The starting design was a 76-residue minibinder, modelled with its first helix lying across a helical face of a DUF3990 domain-containing protein from Fusobacterium and its first strand running alongside one of that target's loops.

Target sequence: MSKLIGYHGTFGVDVESIMNNILNDGFTVSEKENEWLGKGIYFFDNDAQAKWWGSVCCKKDKTLKYGIIKVDISYERILDLDNLDDRKRYEEACYEYSKEIRKKKPLFKNVKQAELLMQCLFLSLYKERNNIDVIKKTFNLEKIEKQKYDVLTKTHVQYCVSKEKNISNKCIHYCQGRS

Starting binder: GREEFRTFRRAFLNALKLAAELLGEDAEVRIHAFFDEDGNPIFVLRRMKDADGRAKELTVYFDENGDVKRYRYRRR

Co-folded model of the target and the binder:
Amino acid sequence: MSKLIGYHGTFGVDVESIMNNILNDGFTVSEKENEWLGKGIYFFDNDAQAKWWGSVCCKKDKTLKYGIIKVDISYERILDLDNLDDRKRYEEACYEYSKEIRKKKPLFKNVKQAELLMQCLFLSLYKERNNIDVIKKTFNLEKIEKQKYDVLTKTHVQYCVSKEKNISNKCIHYCQGRS
Amino acid sequence: GREEFRTFRRAFLNALKLAAELLGEDAEVRIHAFFDEDGNPIFVLRRMKDADGRAKELTVYFDENGDVKRYRYRRR
Repeated sequence: MSKLIGYHGTFGVDVESIMNNILNDGFTVSEKENEWLGKGIYFFDNDAQAKWWGSVCCKKDKTLKYGIIKVDISYERILDLDNLDDRKRYEEACYEYSKEIRKKKPLFKNVKQAELLMQCLFLSLYKERNNIDVIKKTFNLEKIEKQKYDVLTKTHVQYCVSKEKNISNKCIHYCQGRS
Repeated sequence: GREEFRTFRRAFLNALKLAAELLGEDAEVRIHAFFDEDGNPIFVLRRMKDADGRAKELTVYFDENGDVKRYRYRRR
């Protein structure tokens, strides 16, 4: 059983209440169709990135505050999309899934989201068929091609955790408006 | 293999570009994927009916590299 540390950002008008509900009742699995790595519970790999994200989410509405919950993540099987061998295995599986698409006939809510939704479909199939507990991916936060080699390019690592049972030792790491 | 999946993905992205132009960027679409006798992708994208009760259908044919070879646009 391998372990990771994850930082979950959340925000709202009463963010302290939101965080206490998570501590008491557990995380709610995100079921949005257009999440980056599909269905699951999302974490950053470090607190600074979670704080940055929280501040950005609250920037437009001063009634919003953000908080961060730190957790332990335990897993047996991971899909690490930054690892070359994992990527090869995922891509080969996706080739087989593409042959199955004639049976799926997916419906996309709009064309501009269809790429993301197809990706989520393939990730969901892979997770189900390979019992993946965690998907890991590094994302580029900036739309600036000129920064490919810049070591200061804003990136973050995300973990998409499949189930609440993979998460333990939840604690409030940061709550905006408190110390 | 991986190369065939990358070709499939490239074709899918090119089909979506064409669909945004011909069916509308915000169109709700159902997508069918087929393969021709050479193994090249064919995507059929059907826009759900508009207020007039007519559906729009785009069929896109691809070459071995995932580039558009030709397409057919129909209003039903």

Along the binder's helix, Phe5, Phe8, Phe12 and Leu16 covered a surface that included the target's Tyr95, Val111, Ala114, Met118 and Phe122. Binder Arg2 and Arg6 formed salt bridges with target Glu91, and Arg9 with target Glu115. The binder's Glu25, Ala27, Val29 and Ile31 made backbone hydrogen bonds along the target stretch from Pro106 to Lys112.

Every structure and outcome here was computed rather than measured. Each mutant was compared with the parent, meaning the best design up to that point.

## Mutant 1: position 4

Glutamate 4 to aspartate on the binder sent predicted binding down relative to the parent. Glu4 had rested against target Tyr95, and aspartate keeps the charge but is a methylene shorter and less comfortable in a helix. Either difference could have mattered, but the mutant could not be placed reliably on the target, so there were no new contacts to judge from.

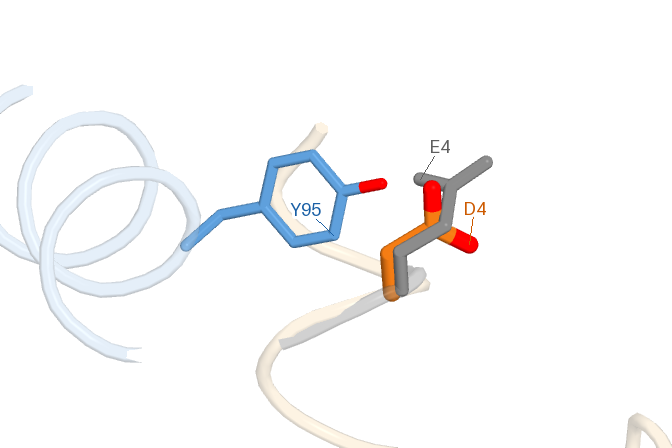
Glutamate 4 to aspartate near target Tyr95, with the old side chain gray, the new one orange and the target residue blue. Only one of the repeated predictions is pictured each time, with dashes for its possible hydrogen bonds; the discussion ignores those that don't recur across predictions.

## Mutant 2: positions 1, 2, 16 and 19

Taken together, glycine 1 to leucine, arginine 2 to lysine, leucine 16 to isoleucine and alanine 19 to leucine appeared to disfavor predicted binding strongly. In the parent, Arg2 paired with target Glu91, Leu16 lay against target Val111, Ala114 and Glu115, and Ala19 also met Val111. Both ends of the helix may have been disturbed, but with no dependable model of the complex, no single replacement could be blamed.

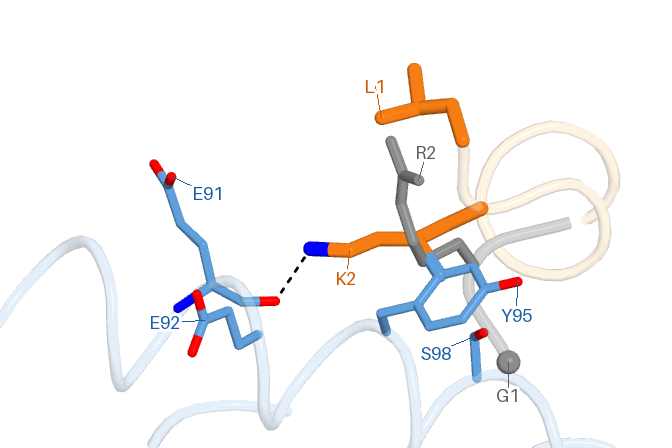
Arginine 2 to lysine and glycine 1 to leucine near target Glu91, Glu92, Tyr95 and Ser98, with the old binder overlaid on the new pose.

## Mutant 3: position 13

The model suggested that leucine 13 to lysine greatly enhanced recognition of the target, and this mutant became the parent. Both side chains touched target Glu115, so the likely benefit was a positive group replacing a hydrophobic one beside an acid. The contacts explained this only partly: Lys13 showed no salt bridge, while binder Arg9 lost its bridge to Glu115 and Phe8 lost contact with target Ile101.

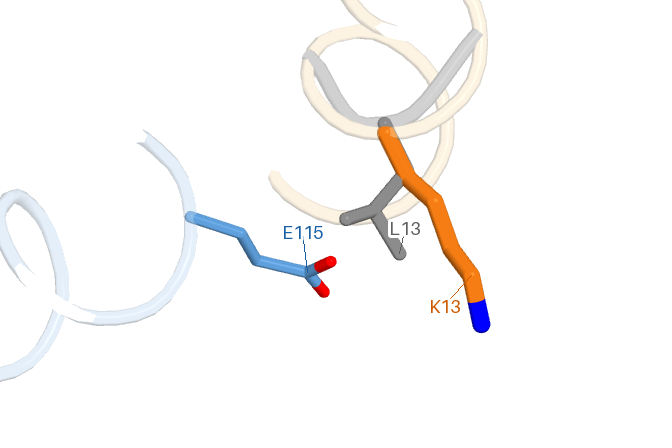
Leucine 13 to lysine beside target Glu115.

## Mutant 4: positions 1 and 12

With glycine 1 to tyrosine and phenylalanine 12 to isoleucine, the binder was predicted to grip the target far worse. Phe12 had sat against target Ala114 and Met118, whereas Ile12 met target Phe108 and Val111 instead. Tyr1 found no lasting partner, and neighboring Arg2 lost its contacts with target Glu91 and Glu92, salt bridge included. Removing the central aromatic ring, unsettling the start of the helix, or both could account for the drop.

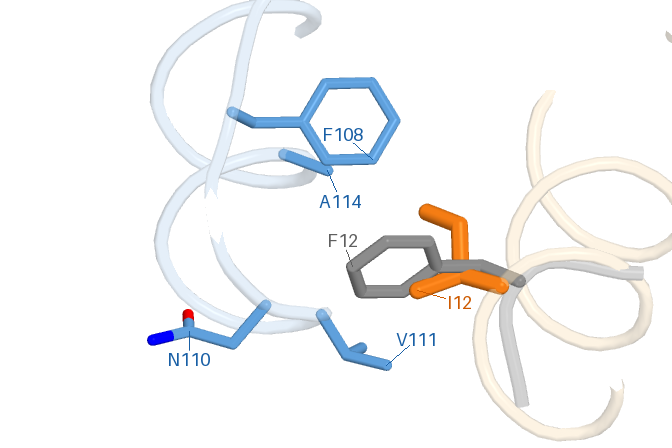
Phenylalanine 12 to isoleucine among target Phe108, Asn110, Val111 and Ala114, with the old binder overlaid on the new pose.

## Mutant 5: positions 2, 11, 13 and 32

Arginine 2 to alanine, alanine 11 to glycine, lysine 13 to arginine and histidine 32 to tryptophan brought predicted binding up, and all four were carried into the new parent.

Arg13 formed the salt bridge with target Glu115 that lysine had lacked. Trp32 added contact with target Ile101 but gave up histidine's hydrogen bond to the backbone of target Arg102. Binder Phe12, Phe34 and Phe35 picked up target Glu115, Arg102 and Tyr95, respectively. Against that, Ala2 could not keep the salt bridge to target Glu91, and position 11 made no consistent contact either way. The gain belonged to the set, which may have mixed helpful and harmful replacements.

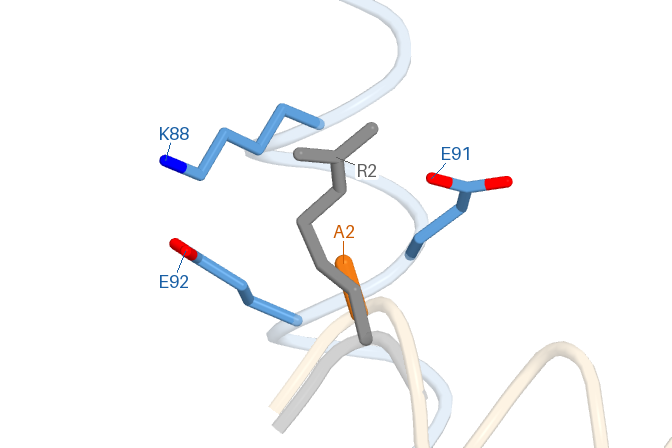
Arginine 2 to alanine beside target Lys88, Glu91 and Glu92.

## Mutant 6: leucine at position 31

Taken on its own, isoleucine 31 to leucine appeared neutral for predicted binding, so the parent kept isoleucine. Leu31 preserved the backbone hydrogen bond with target Pro106 and the contact with Phe108, and also leaned on the target's Ile101 and Pro106. Binder Phe12 and Val29 gained contact with Phe108, while Trp32 lost target Ile101 and Arg102. These shifts may simply have balanced out.

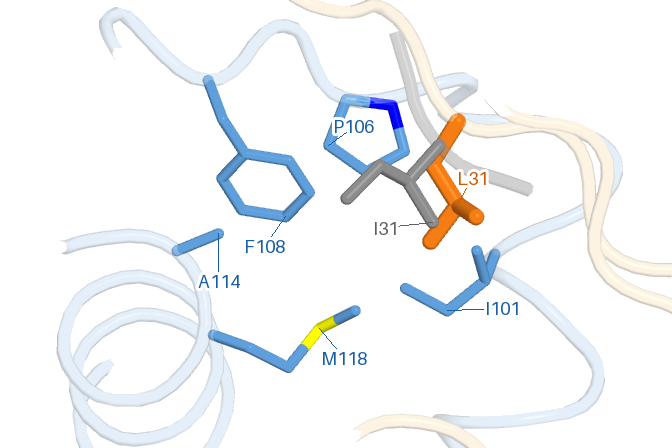
Isoleucine 31 to leucine among target Ile101, Pro106, Phe108, Ala114 and Met118.

## Mutant 7: tyrosine at position 31

The model suggested that isoleucine 31 to tyrosine severely hindered recognition of the target. The backbone hydrogen bond survived, and the ring touched target Pro106, Phe108 and Met118. Binder Trp32 again lost target Ile101 and Arg102, but that had happened with leucine at no net cost. A likelier explanation was that a bulky ring with a polar tip fitted this hydrophobic spot poorly, despite reaching more of it.

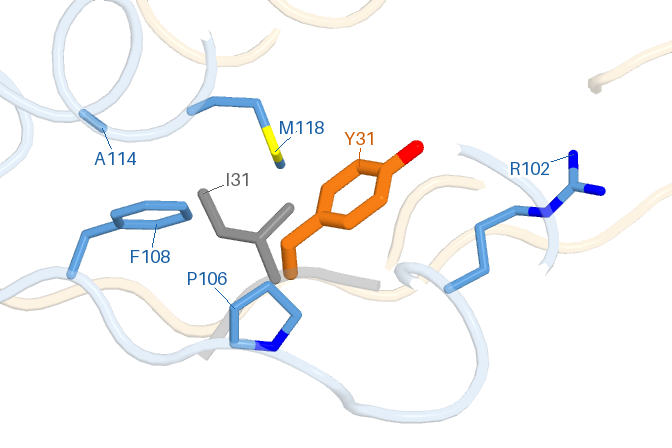
Isoleucine 31 to tyrosine among target Arg102, Pro106, Phe108, Ala114 and Met118.

## Mutant 8: alanine at position 31

With isoleucine 31 to alanine, the binder was expected to grip the target about the same, and the parent stayed as it was. Even alanine kept the backbone hydrogen bond to target Pro106 and the contact with Phe108. Alongside leucine and tyrosine, this suggested that the position tolerated a smaller side chain much more readily than a larger one.

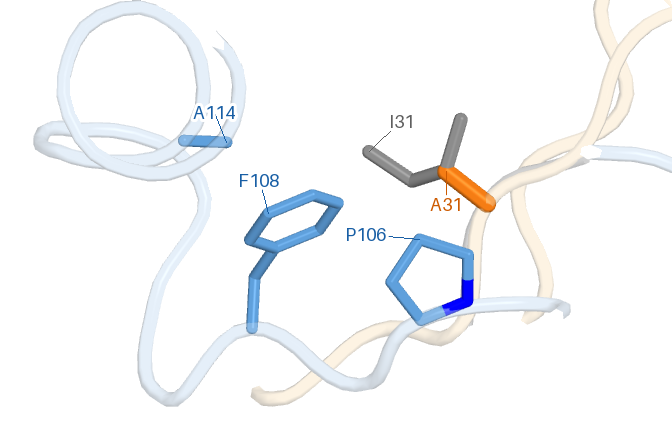
Isoleucine 31 to alanine near target Pro106, Phe108 and Ala114.

## Mutant 9: position 28

Glutamate 28 to aspartate on the binder lowered computed binding relative to the parent. Glu28 had lain against target Leu107 and Lys109, but Asp28 reached only Lys109, and binder Trp32 also lost target Ile101. Since the charge was unchanged, glutamate's extra length was probably what counted.

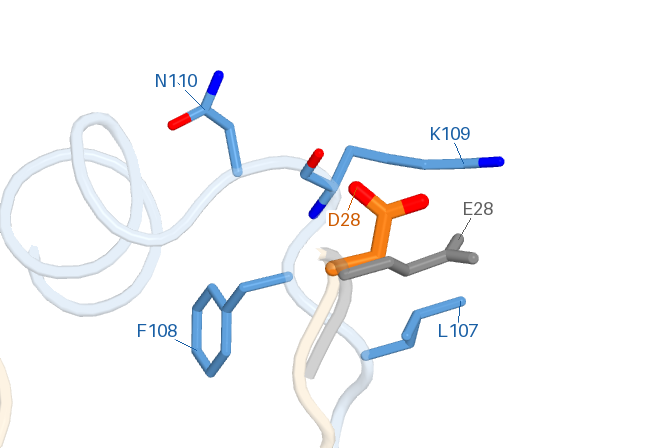
Glutamate 28 to aspartate beside target Leu107, Phe108, Lys109 and Asn110.

## Mutant 10: positions 28, 30, 31 and 32

As a group, glutamate 28 to leucine, arginine 30 to aspartate, isoleucine 31 to phenylalanine and tryptophan 32 to glutamine appeared to disfavor modelled binding heavily. Leu28 kept the same partners, but Asp30 lost arginine's hydrogen bond to the backbone of target Lys105, and Gln32 touched only that lysine. Phe31 extended to target Met118, as tyrosine had. Farther along, binder Phe35 lost target Tyr95 and Lys99, and binder Met48 lost target Leu107. The result was consistent with a ring being unwelcome at position 31, without isolating that cause.

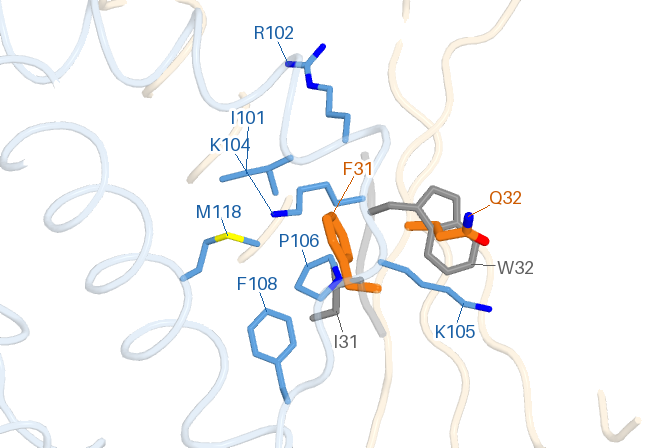
Isoleucine 31 to phenylalanine and tryptophan 32 to glutamine, with target residues including Ile101, Arg102, Lys105, Pro106, Phe108 and Met118.

## Mutant 11: positions 6, 9, 12 and 31

In the model, arginine 6 to tyrosine, arginine 9 to threonine, phenylalanine 12 to methionine and isoleucine 31 to aspartate greatly hindered recognition. No trustworthy arrangement of the complex emerged, so only the parent's contacts offered clues. The set removed Arg6's salt bridge with target Glu91, took the aromatic ring away from target Ala114 and Met118, and put a charge where isoleucine had met target Phe108. Any of these could have been costly.

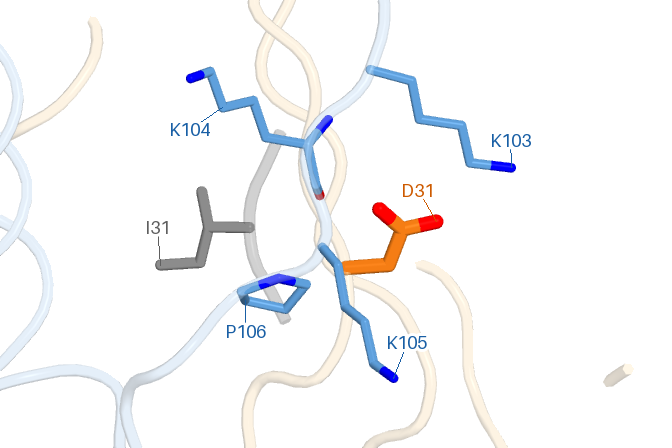
Isoleucine 31 to aspartate near target Lys103, Lys104, Lys105 and Pro106, with the old binder overlaid on the new pose.

## Mutant 12: positions 13 and 32

With arginine 13 to leucine and tryptophan 32 to aspartate, the binder's predicted grip was far weaker. Leu13 still touched target Glu115 but could not form a salt bridge, and binder Phe12 lost its contact with that glutamate. Asp32 kept target Arg102 while losing Ile101 and Lys105. Leucine had already fared much worse than lysine at position 13, making it a reasonable suspect, though the aspartate's share was unknown.

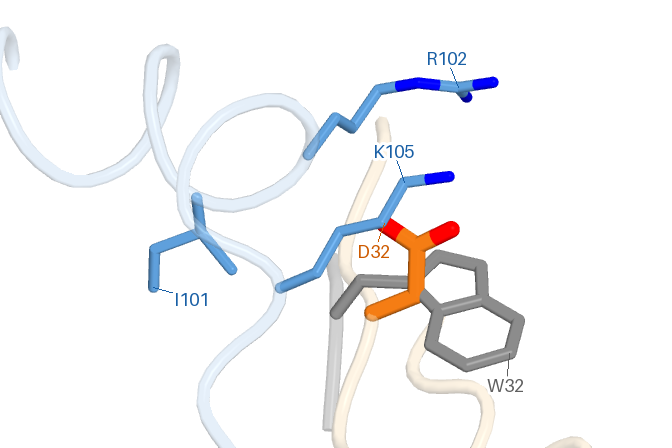
Tryptophan 32 to aspartate beside target Ile101, Arg102 and Lys105.

## Mutant 13: positions 2 and 32

Alanine 2 to arginine and tryptophan 32 to lysine moved predicted binding up, and this mutant became the parent. Arg2 regained its salt bridge with target Glu91 and its contacts with target Lys88 and Glu92. Lys32 touched only target Lys105, giving up Ile101 and Arg102. The restored arginine looked the likelier source of the gain, although the two replacements were not separated. Tryptophan's broader contact was evidently dispensable in this combination.

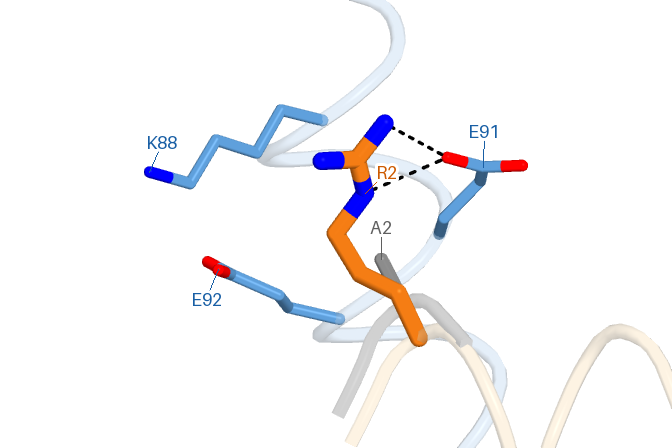
Alanine 2 to arginine beside target Lys88, Glu91 and Glu92.

## Mutant 14: positions 25 and 30

Taken as a pair, glutamate 25 to phenylalanine and arginine 30 to histidine appeared to disfavor computed binding sharply. Glu25 had made backbone hydrogen bonds with target Val111 and Lys112, which Phe25 merely grazed. His30 stayed against target Leu107 but lost the hydrogen bond to the backbone of target Lys105, and binder Lys32 now sat close to that lysine's like charge. Binder Arg2, Ala33 and Phe34 also lost contact with target Glu92, Ile101 and Arg102, respectively. The pairing along the target loop seemed to have loosened at both ends.

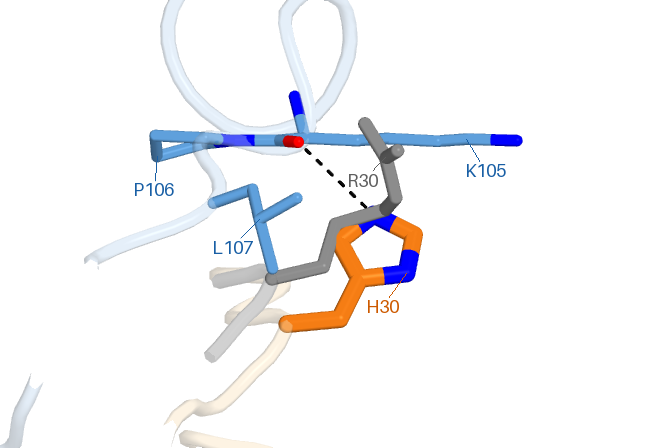
Arginine 30 to histidine beside target Lys105, Pro106 and Leu107.

## Mutant 15: positions 1 and 24

The model suggested that glycine 1 to serine and glycine 24 to phenylalanine badly hindered recognition. The glycines had only brushed target Tyr95 and Val111, respectively, and the mutant's placement was uncertain, so contacts did not explain the loss. One possibility is that Gly24 allowed a backbone turn that positioned the binder's loop for hydrogen bonding.

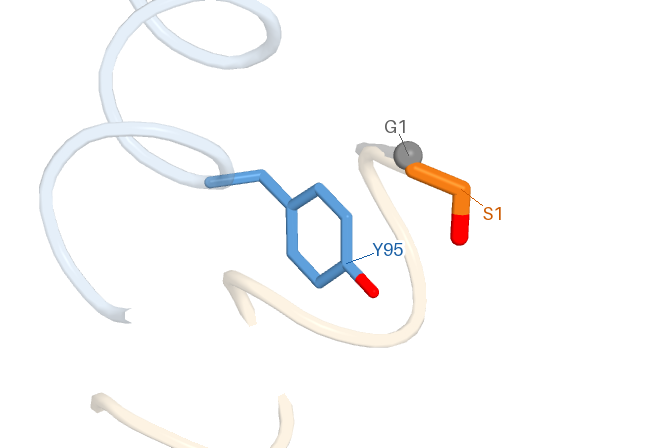
Glycine 1 to serine near target Tyr95.

## The best design and what the predictions favor

Mutant 13 was the best overall, with a confidently modelled interface and a predicted ranking far above the start. Its net replacements were alanine 11 to glycine, leucine 13 to arginine and histidine 32 to lysine.

Final binder: GREEFRTFRRGFRNALKLAAELLGEDAEVRIKAFFDEDGNPIFVLRRMKDADGRAKELTVYFDENGDVKRYRYRRR

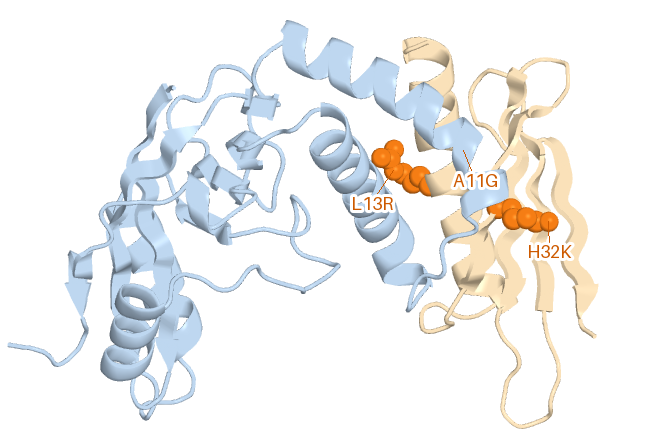
The whole final complex, with the target pale blue, the binder pale orange and the side chains that differ from the start as orange spheres.

On the binder's helix, the predictions favor a hydrophobic face flanked by positive charge. Phe5, Phe8, Phe12 and Leu16 supplied that face, though none was tested alone. The clearest preference was for a basic residue over leucine at position 13, facing target Glu115. Arginines at positions 2 and 6, facing target Glu91, were supported only by combined replacements.

On the binder's loop and strand, the predictions favor keeping the backbone hydrogen bonds from positions 25, 27, 29, 31 and 33, with glutamate rather than aspartate at 28 and probably arginine at 30. Position 31 suited a small or medium aliphatic side chain, and position 32 did not need a ring. They argue against aspartate at 4 and tyrosine at 31 and, less directly, against phenylalanine or aspartate at 31, removing the ring at 12, or adding bulky aromatics at 24 and 25.